# Substitutions in an antibody Fv against a DUF1876 domain-containing protein

The binder covers a helical face of its target, a DUF1876 domain-containing protein, together with neighbouring strands and the loop that follows the helix. The surface mixes acidic side chains with alanines and histidines. All structures and binding effects described here are inferred by computation rather than observed.

Target sequence: MQEVVPMENRWNVEVTFEEDGTRTAATARLTGPNAPDCVGHGYSRRNPHDKPEPKIGEEVATARALSNLAHELLEKAAADIEAVTHQEAHLHA

Starting Fv: VH: QVQLVQSGAEVKKPGASVKVSCKASGYDFDLYAINWMRQAPGQGLEWMGWIYPFNDKTTYADKFQGRVTFTLDTSISTAYMELSRLRSDDTAVYYCARQRKRGNKLDYWGQGTLVTVSS VL: DVVMTQSPLSLPVTLGQPASISCRSSQSLLNSNGYTYLHWYLQKPGQSPQLLIYLARVRAKGVPDRFSGSGSGTDFTLKISRVEAEDVGVYYCMQGLQDPYTFGQGTKLEIK

Here is the predicted structure of the unmutated complex.
């Protein structure tokens, strides 16, 4: 029996937001075929003396969530390598 | 490269408070939780809790809940631990350490801060 | 709380001989992600602790290959194949699976 080989391996990142008055929370979730189950979280806090700017909060929170997701991916990859080698892996962003 | 440098030794009387600083360098401060531990003279290590700069979340060990506060100054990559209502059995070396999500291991430790509580 | 129990608490060893330290946890340290959240630290005299082994068996950067970790579930072992003078200090196991994170009592390794 032969397996069908995909023409393209594609992963997606979906960013969603939650607002709680003083914080914008972003969650970046990785999905796709054989994708590791990785999620990044980011927050943006508004200085209480600043005017509310929802777009700025979302931009900052998204950047932080994506940075956190990238970190989680590197940690997952390093752990998978280390499970085989038993030596600390050196992975760089 | 990665360094955690703590504030100097403190001598306090019972009932006072102490605030220990932990200045981080050589890495992205926001990505890693800072854990606090203590070690009484001749004793083992005791975990006090952590603070995560990324979202300001804190967790305190039940034993210290209500007496310990963790804070941050992210502009200078520094974490603080304040312990109030000190008593003689709080005499210990206090450590900060960086946590990695990979097993929640503590990969780099500060040099320690001796806090002595005596009348 | 997860209780971590080390054995022995005092370990005098002849230079060049092997050493073995046991650590037992009151509950399994296997996370649902397949990794075992057990770590080993060495505290040399007058120093802060330093990470030796993490996730039960992975050597941290710069740790000599005479150090090895093994075990799973609740029973763990740190081995030193040939003890050197620089290995003197107190060895701690630690679980990072759930708060509060907890340490073993320590094993003091000395050269006899």
């Amino acid at each position: 029996m032969q397996e069908v080989v995909p023409m393209e391996n594609r992963w997606n990142v979906e960013v969603t937001f939650e607002e709680d008055g003083t914080r914008t929370a972003a969650t970046a979730r990785l999905t796709g075929p054989n994708a590791p189950d990785c999620v990044g979280h980011g927050y943006s806090r508004r200085n209480p003396h600043d005017k509310p700017e929802p777009k700025i909060g979302e931009e900052v929170a998204t950047a932080r969530a994506l940075s956190n997701l990238a970190h989680e991916l590197l940690e997952k990859a390093a752990a998978d390598i280390e499970a085989v080698t038993h030596q600390e892996a050196h992975l760089h962003a | 490269q990665v360094q955690l440098v703590q504030s100097g030794a403190e001598v306090k009387k019972p009932g006072a408070s102490v605030k220990v600083s932990c200045k981080a360098s050589g890495y992205d401060f926001d990505l890693y939780a800072i854990n606090w531990m203590r070690q009484a003279p001749g004793q083992g290590l005791e975990w006090m809790g952590w603070i995560y700069p990324f979202n300001d979340k804190t967790t305190y060990a039940d034993k210290f809940q209500g007496r310990v506060t963790f804070t941050l100054d992210t502009s200078i990559s520094t974490a603080y631990m304040e312990l109030s209502r000190l008593r003689s059995d709080d005499t210990a070396v206090y450590y900060c350490a960086r946590q990695r999500k990979r097993g929640n291991k503590l990969d780099y430790w500060g040099q320690g801060t001796l806090v002595t509580v005596s009348s | 709380d997860v209780v971590m129990t080390q054995s022995p608490l005092s370990l005098p060893v002849t230079l060049g001989q092997p050493a073995s330290i046991s650590c037992r946890s009151s509950q399994s340290l296997l996370n649902s992600n397949g990794y075992t959240y057990l770590h080993w630290y060495l505290q040399k005299p007058g120093q802060s602790p330093q990470l030796l082994i993490y996730l039960a068996r992975v050597r941290a950067k710069g740790v000599p290959d005479r150090f090895s970790g093994s075990g799973s579930g609740t029973d763990f072992t740190l081995k030193i194949s040939r003890v050197e003078a620089e290995d003197v200090g107190v060895y701690y196991c630690m679980q990072g699976l759930q708060d509060p994170y907890t340490f073993g009592q320590g094993t003091k390794l000395e050269i006899k």

Numbering is sequential along each chain and follows no antibody scheme. Binder residues are labelled heavy or light. At the start, heavy CDR-H2 lies against the strands, CDR-H1, CDR-H3 and light CDR-L1 line the helix, and CDR-L2 meets the loop. Each candidate derives from, and is compared with, the reference, which is the best design so far.

## Light p.Arg59Asn

Modelling suggests that, upon light p.Arg59Asn, the binder roughly retains its affinity. The arginine forms backbone-to-backbone hydrogen bonds with target His86 and Glu88, and asparagine keeps the one to His86. Main-chain pairing probably depends little on this side chain. The reference is unchanged.

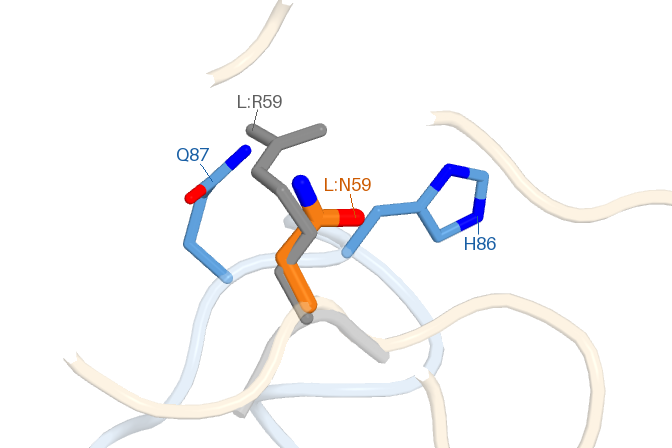
Light p.Arg59Asn beside target His86 and Gln87, with the old binder laid onto the new pose, the old side chain gray, the new one orange and target residues blue. Only one of the repeated predictions is pictured each time, with dashes for its possible hydrogen bonds; the text counts only contacts that most of the models share.

## Light p.Tyr54Asn

With light p.Tyr54Asn, predicted binding deteriorates. This framework tyrosine hydrogen-bonds to target Glu82 and rests against both Glu82 and Glu88. Asparagine may be too short to do the same, although the candidate cannot be placed reliably enough to tell. Tyrosine stays.

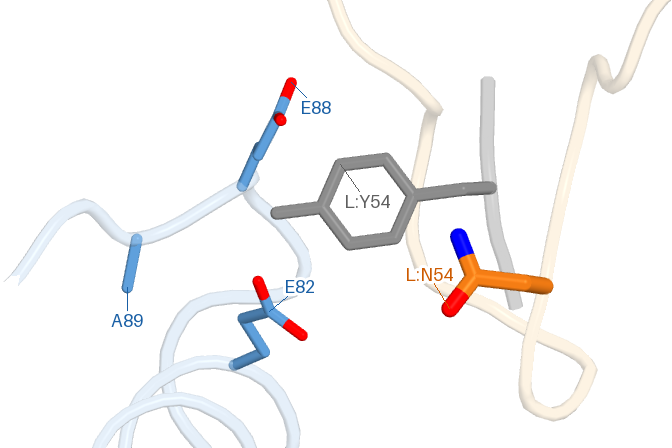
Light p.Tyr54Asn with target Glu82, Glu88 and Ala89.

## Heavy p.Arg102Tyr

Set against the reference, heavy p.Arg102Tyr shows superior computed binding. The CDR-H3 arginine forms salt bridges with target Glu75 and Glu82, whereas tyrosine lies against target Glu75 and Lys76. An aromatic ring along their aliphatic stems appears to be worth more than the ion pairs. This candidate becomes the reference.

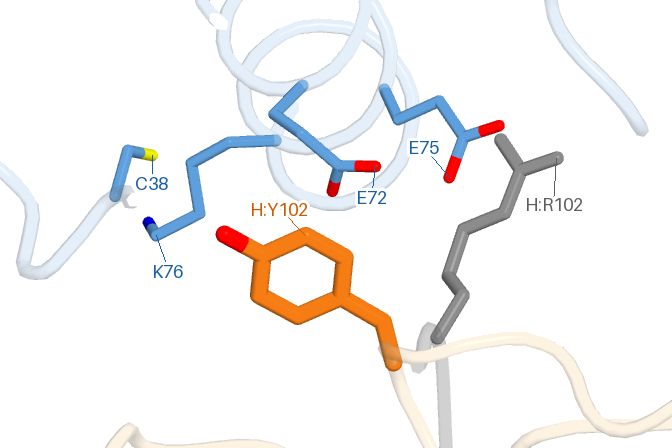
Heavy p.Arg102Tyr with target Cys38, Glu72, Glu75 and Lys76, the old binder superposed on the new pose.

## Heavy p.Asp30Trp and heavy p.Tyr102Ser

Together, heavy p.Asp30Trp and p.Tyr102Ser are predicted to make the Fv bind far worse. In the reference, heavy Asp30 of CDR-H1 contacts target Tyr43, and heavy Tyr102 lies on the helix. The candidate has no dependable pose. Loss of the tyrosine ring is a plausible cause, but the added bulk in CDR-H1 may also contribute. Neither substitution is kept.

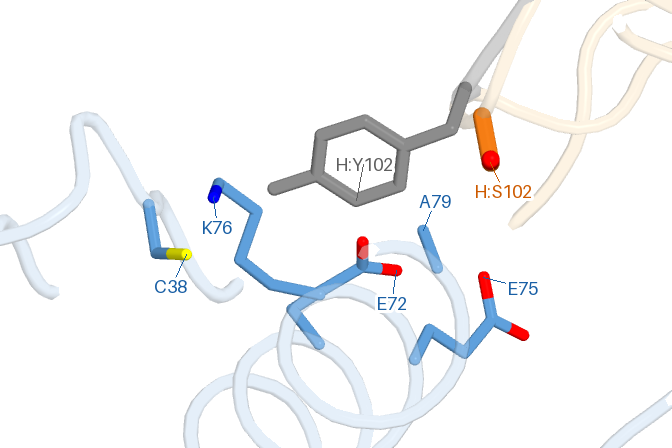
Heavy p.Tyr102Ser with target Cys38, Glu72, Glu75, Lys76 and Ala79, the variant superposed on the earlier pose.

## Heavy p.Tyr52Ser

Our model suggests that heavy p.Tyr52Ser has little effect on recognition. The CDR-H2 tyrosine leans on target His41 and hydrogen-bonds to it, while serine makes no persistent contact. That interaction therefore seems dispensable, though removing it offers no gain, and the reference stands.

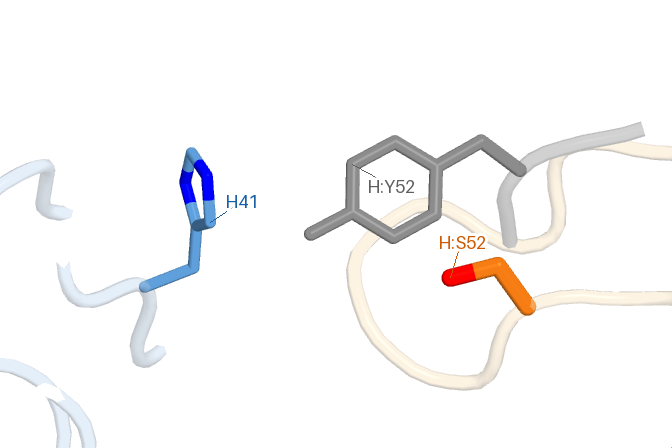
Heavy p.Tyr52Ser beside target His41.

## Heavy p.Gly103Thr

In the model, heavy p.Gly103Thr performs better than the reference. The CDR-H3 glycine has no stable contact, whereas threonine reaches target Ala79. Heavy Tyr102 also gains a hydrogen bond to target Glu72, and light Tyr35 gains one to target Lys76, although light Lys61 loses its backbone bond to target Glu88. A β-branched residue may steady the loop while filling a small gap. The substitution is carried forward.

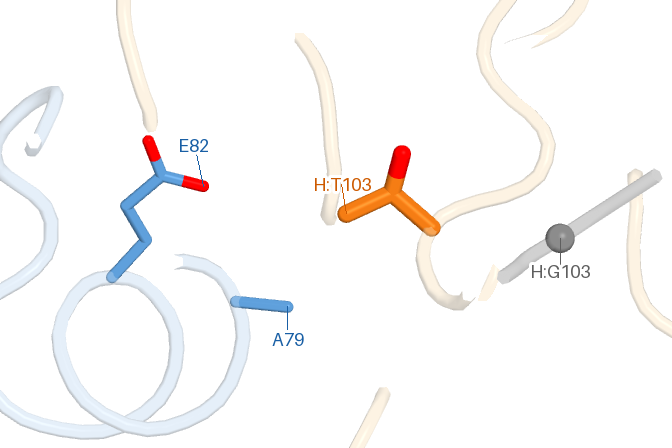
Heavy p.Gly103Thr with target Ala79 and Glu82.

## Heavy p.Phe54Thr and light p.Val58Asp

Modelling suggests that, upon heavy p.Phe54Thr with light p.Val58Asp, the binder loses much of its affinity. Heavy Phe54 of CDR-H2 contacts target His41, Tyr43 and Asn68, and light Val58 of CDR-L2 nestles among target Glu82, His86, Gln87 and Glu88. The candidate's placement is uncertain. Aspartate near these glutamates is likely to be repelled, but the two effects cannot be separated. Both substitutions are dropped.

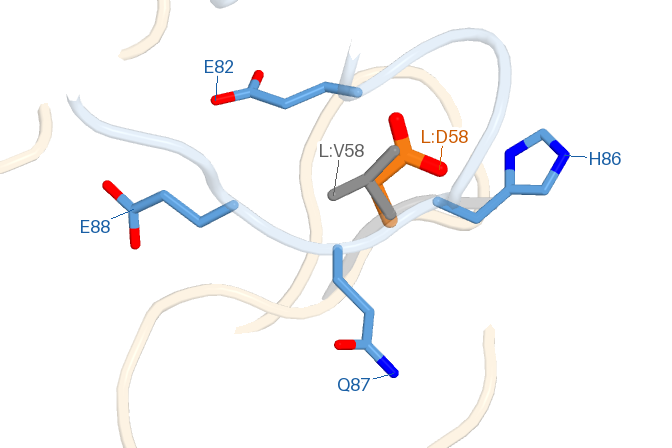
Light p.Val58Asp among target Glu82, His86, Gln87 and Glu88.

## Light p.Arg57Glu

For light p.Arg57Glu, computed binding declines relative to the reference. Both residues at this CDR-L2 position touch target His86, and glutamate even adds a hydrogen bond to it, so the contacts do not explain the decline. Charge reversal near an acidic surface is one possible cause. Arginine is retained.

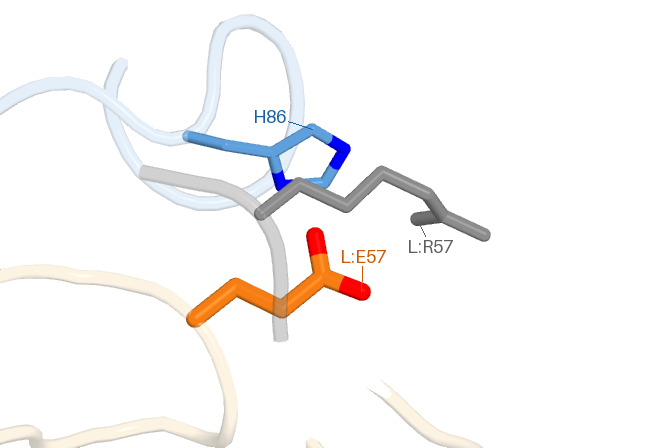
Light p.Arg57Glu beside target His86.

## Heavy p.Tyr102Arg

Compared with the reference, heavy p.Tyr102Arg is far inferior in predicted binding. Tyrosine by now contacts target Cys38, Glu72, Glu75 and Lys76, while arginine concentrates on Glu75. The salt bridge from heavy Lys101 to target Glu72 disappears, as do hydrogen bonds from light Tyr35. New salt bridges from heavy Arg100 and Lys105 to target Glu88 apparently fail to compensate, suggesting that the ring helps seat its neighbours on the helix. Tyrosine remains.

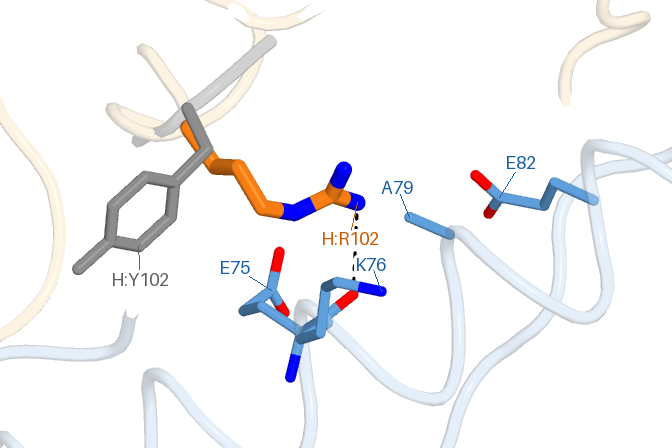
Heavy p.Tyr102Arg with target Glu75, Lys76, Ala79 and Glu82, the old binder superposed on the new pose.

## Light p.Leu55Trp

Light p.Leu55Trp is expected to make the Fv bind worse. The CDR-L2 leucine only grazes target Ala79, Glu82 and Ala83. Tryptophan presses on both alanines, but light Tyr35 loses its contact with target Ala79 and its hydrogen bonds to target Lys76 and the Asp80 backbone. The indole seems to crowd a more useful neighbour, and it is not adopted.

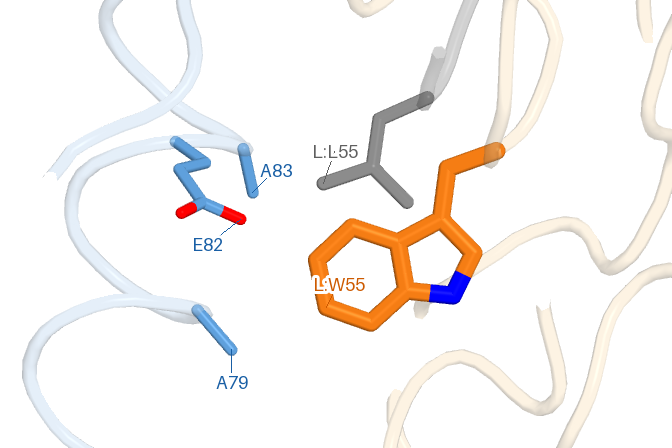
Light p.Leu55Trp with target Ala79, Glu82 and Ala83.

## Heavy p.Leu31Trp

Our model suggests that heavy p.Leu31Trp enhances recognition. Leucine at this CDR-H1 position contacts target His71, and tryptophan extends the contact to target Asn68. The larger side chain probably helps by covering more of the helix. This candidate becomes the reference.

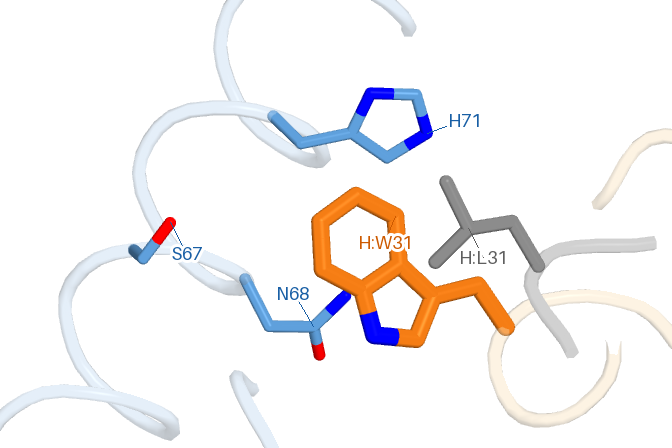
Heavy p.Leu31Trp with target Ser67, Asn68 and His71.

## Heavy p.Thr103Asn

Heavy p.Thr103Asn performs worse than the reference in the calculations. Threonine here only brushes target Ala79 and Glu82, and asparagine brushes Glu82 alone. Such faint contacts explain little, so threonine's advantage may lie in shaping CDR-H3. Threonine is kept.

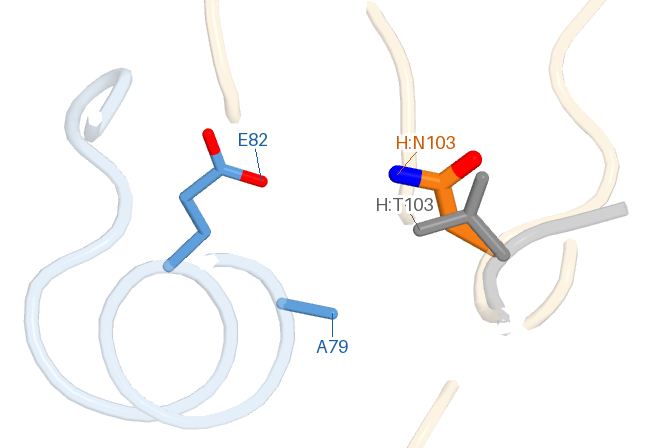
Heavy p.Thr103Asn with target Ala79 and Glu82.

## Heavy p.Asp30Phe and light p.Gly34Val

Upon heavy p.Asp30Phe with light p.Gly34Val, the binder loses modelled affinity. Phenylalanine settles against target Tyr43, which the aspartate scarcely reaches, while valine in CDR-L1 remains as marginal to target Ala83 as glycine. Hydrogen bonds are lost from light Tyr35 to the target Asp80 backbone and from light Arg57 to target His86. Either substitution could be responsible, and neither is carried forward.

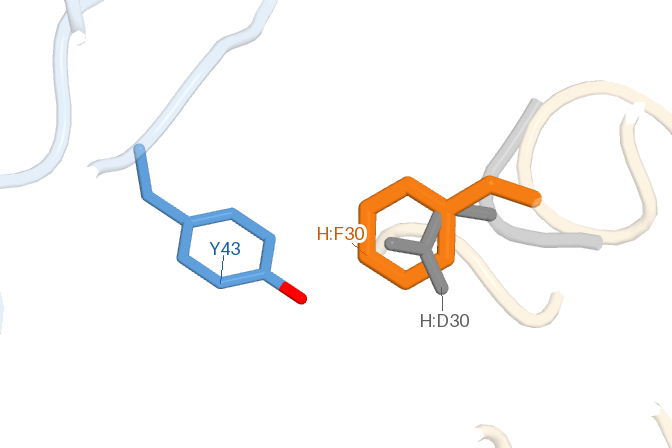
Heavy p.Asp30Phe beside target Tyr43.

## Heavy p.Phe54Ala and heavy p.Lys105Arg

With heavy p.Phe54Ala and p.Lys105Arg, predicted binding improves. Alanine largely gives up the phenylalanine's contacts with target His41 and Tyr43, and the CDR-H3 arginine just reaches target Glu82, where lysine has no lasting contact. Meanwhile, heavy Asn55 meets target His41 and heavy Asp56 forms a salt bridge with target Arg23. Removing the ring may let CDR-H2 resettle on the strands, but neither substitution can be credited alone. Both enter the reference.

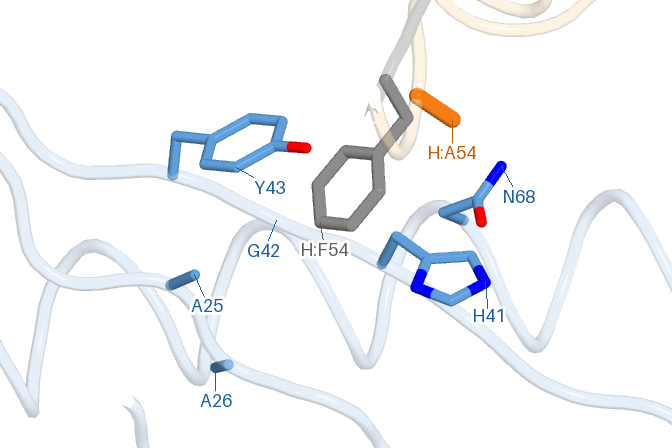
Heavy p.Phe54Ala with target Ala25, Ala26, His41, Gly42, Tyr43 and Asn68.

## Light p.Tyr54Asn in the current background

Set against the updated reference, light p.Tyr54Asn again shows inferior computed binding. Tyrosine's hydrogen bond and close contact with target Glu82 give way to a glancing touch. Heavy Arg105 gains a salt bridge to that glutamate, which seems an inadequate replacement. The reference is unchanged.

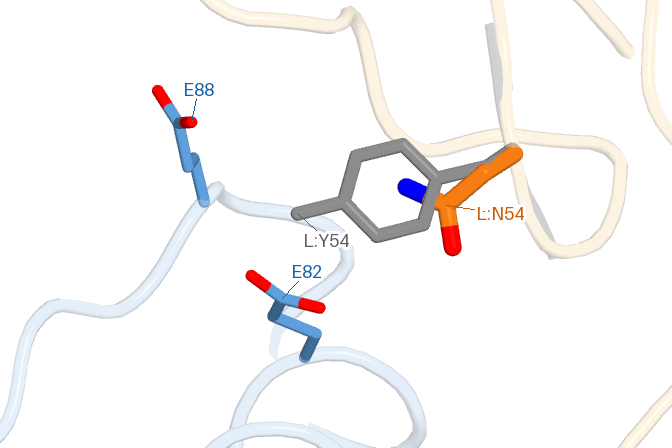
Light p.Tyr54Asn with target Glu82 and Glu88.

## Light p.Tyr54Phe

Light p.Tyr54Phe is predicted to make the Fv bind worse. Phenylalanine rests against target Glu82 and Glu88 but lacks the hydroxyl that bonds to Glu82. The loss comes despite new salt bridges from heavy Arg105 to both glutamates and from heavy Arg100 to target Glu88. This points to the hydroxyl as important, and tyrosine stays.

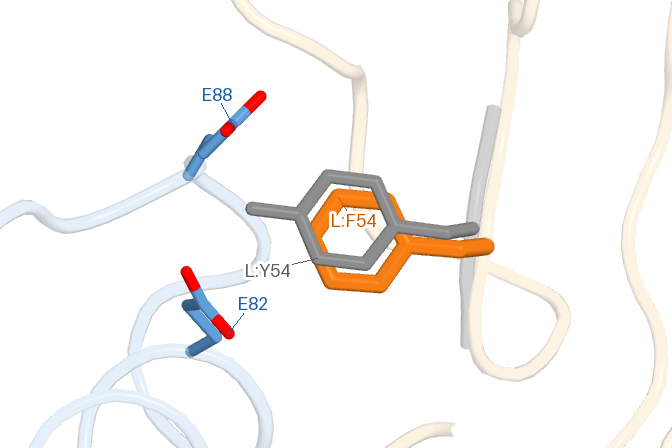
Light p.Tyr54Phe with target Glu82 and Glu88.

## Light p.Arg57Lys

Our model suggests that light p.Arg57Lys leaves recognition about the same. Lysine lies against target His86 as arginine does. Taken with the glutamate result, this suggests that charge matters more here than the particular basic group. The reference keeps arginine.

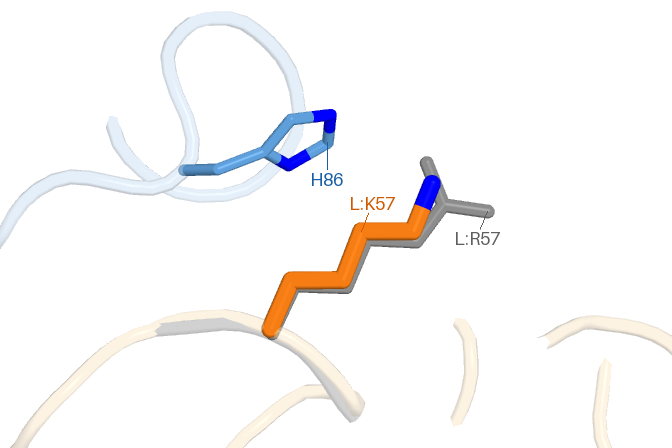
Light p.Arg57Lys beside target His86.

## Heavy p.Trp31Lys

In the model, heavy p.Trp31Lys performs about on par with the reference. Tryptophan contacts target Ser67, Asn68 and His71, and lysine preserves the contacts with Asn68 and His71. Reaching both, which leucine does not, may matter more than aromaticity. Tryptophan is retained.

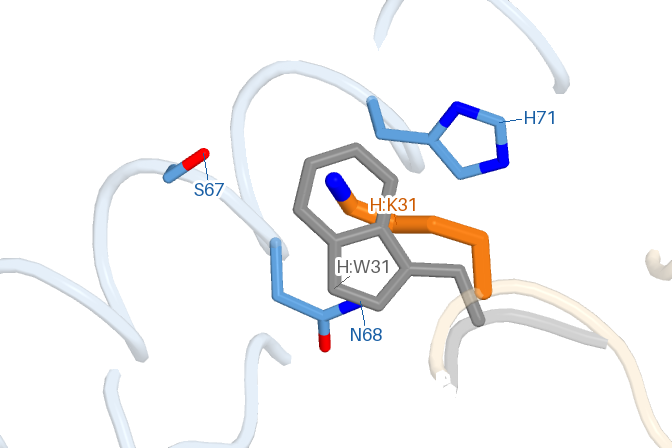
Heavy p.Trp31Lys with target Ser67, Asn68 and His71.

## The final design and what the target favours

The best design carries heavy p.Leu31Trp, p.Phe54Ala, p.Arg102Tyr, p.Gly103Thr and p.Lys105Arg, with the light chain unchanged. Its predicted binding is far better than that of the starting Fv, and its interface is modelled with moderate confidence.

Final Fv: VH: QVQLVQSGAEVKKPGASVKVSCKASGYDFDWYAINWMRQAPGQGLEWMGWIYPANDKTTYADKFQGRVTFTLDTSISTAYMELSRLRSDDTAVYYCARQRKYTNRLDYWGQGTLVTVSS VL: DVVMTQSPLSLPVTLGQPASISCRSSQSLLNSNGYTYLHWYLQKPGQSPQLLIYLARVRAKGVPDRFSGSGSGTDFTLKISRVEAEDVGVYYCMQGLQDPYTFGQGTKLEIK

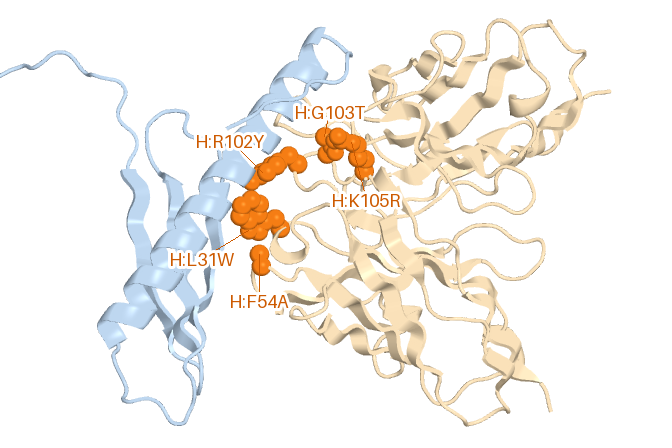
The whole final complex, with the target pale blue, the binder pale orange and side chains that differ from the start as orange spheres.

Along the helix, the predictions favour tyrosine at heavy 102, lying across target Glu72, Glu75 and Lys76, with threonine beside it at heavy 103. Heavy 31 suits a side chain long enough to span target Asn68 and His71. Heavy Arg100 and Lys101 supply salt bridges, and light Tyr35 covers target Ala79, Asp80 and Ala83, although no candidate varies these binder positions.

Towards the loop, the predictions favour tyrosine at light 54 for its hydrogen bond to target Glu82, and a basic residue at light 57. Light Val58 fits against the loop, while light 59 appears to act through its backbone. At the strands, alanine at heavy 54 is favoured in combination with arginine at heavy 105, and heavy Asn55 and Asp56 make the contacts.

The predictions argue against acidic residues in CDR-L2 near target His86, bulk at light 55 that crowds light Tyr35, and replacement of the tyrosines at heavy 102 or light 54. Acidic as this surface is, extra salt bridges do not make up for the loss of either tyrosine in the models.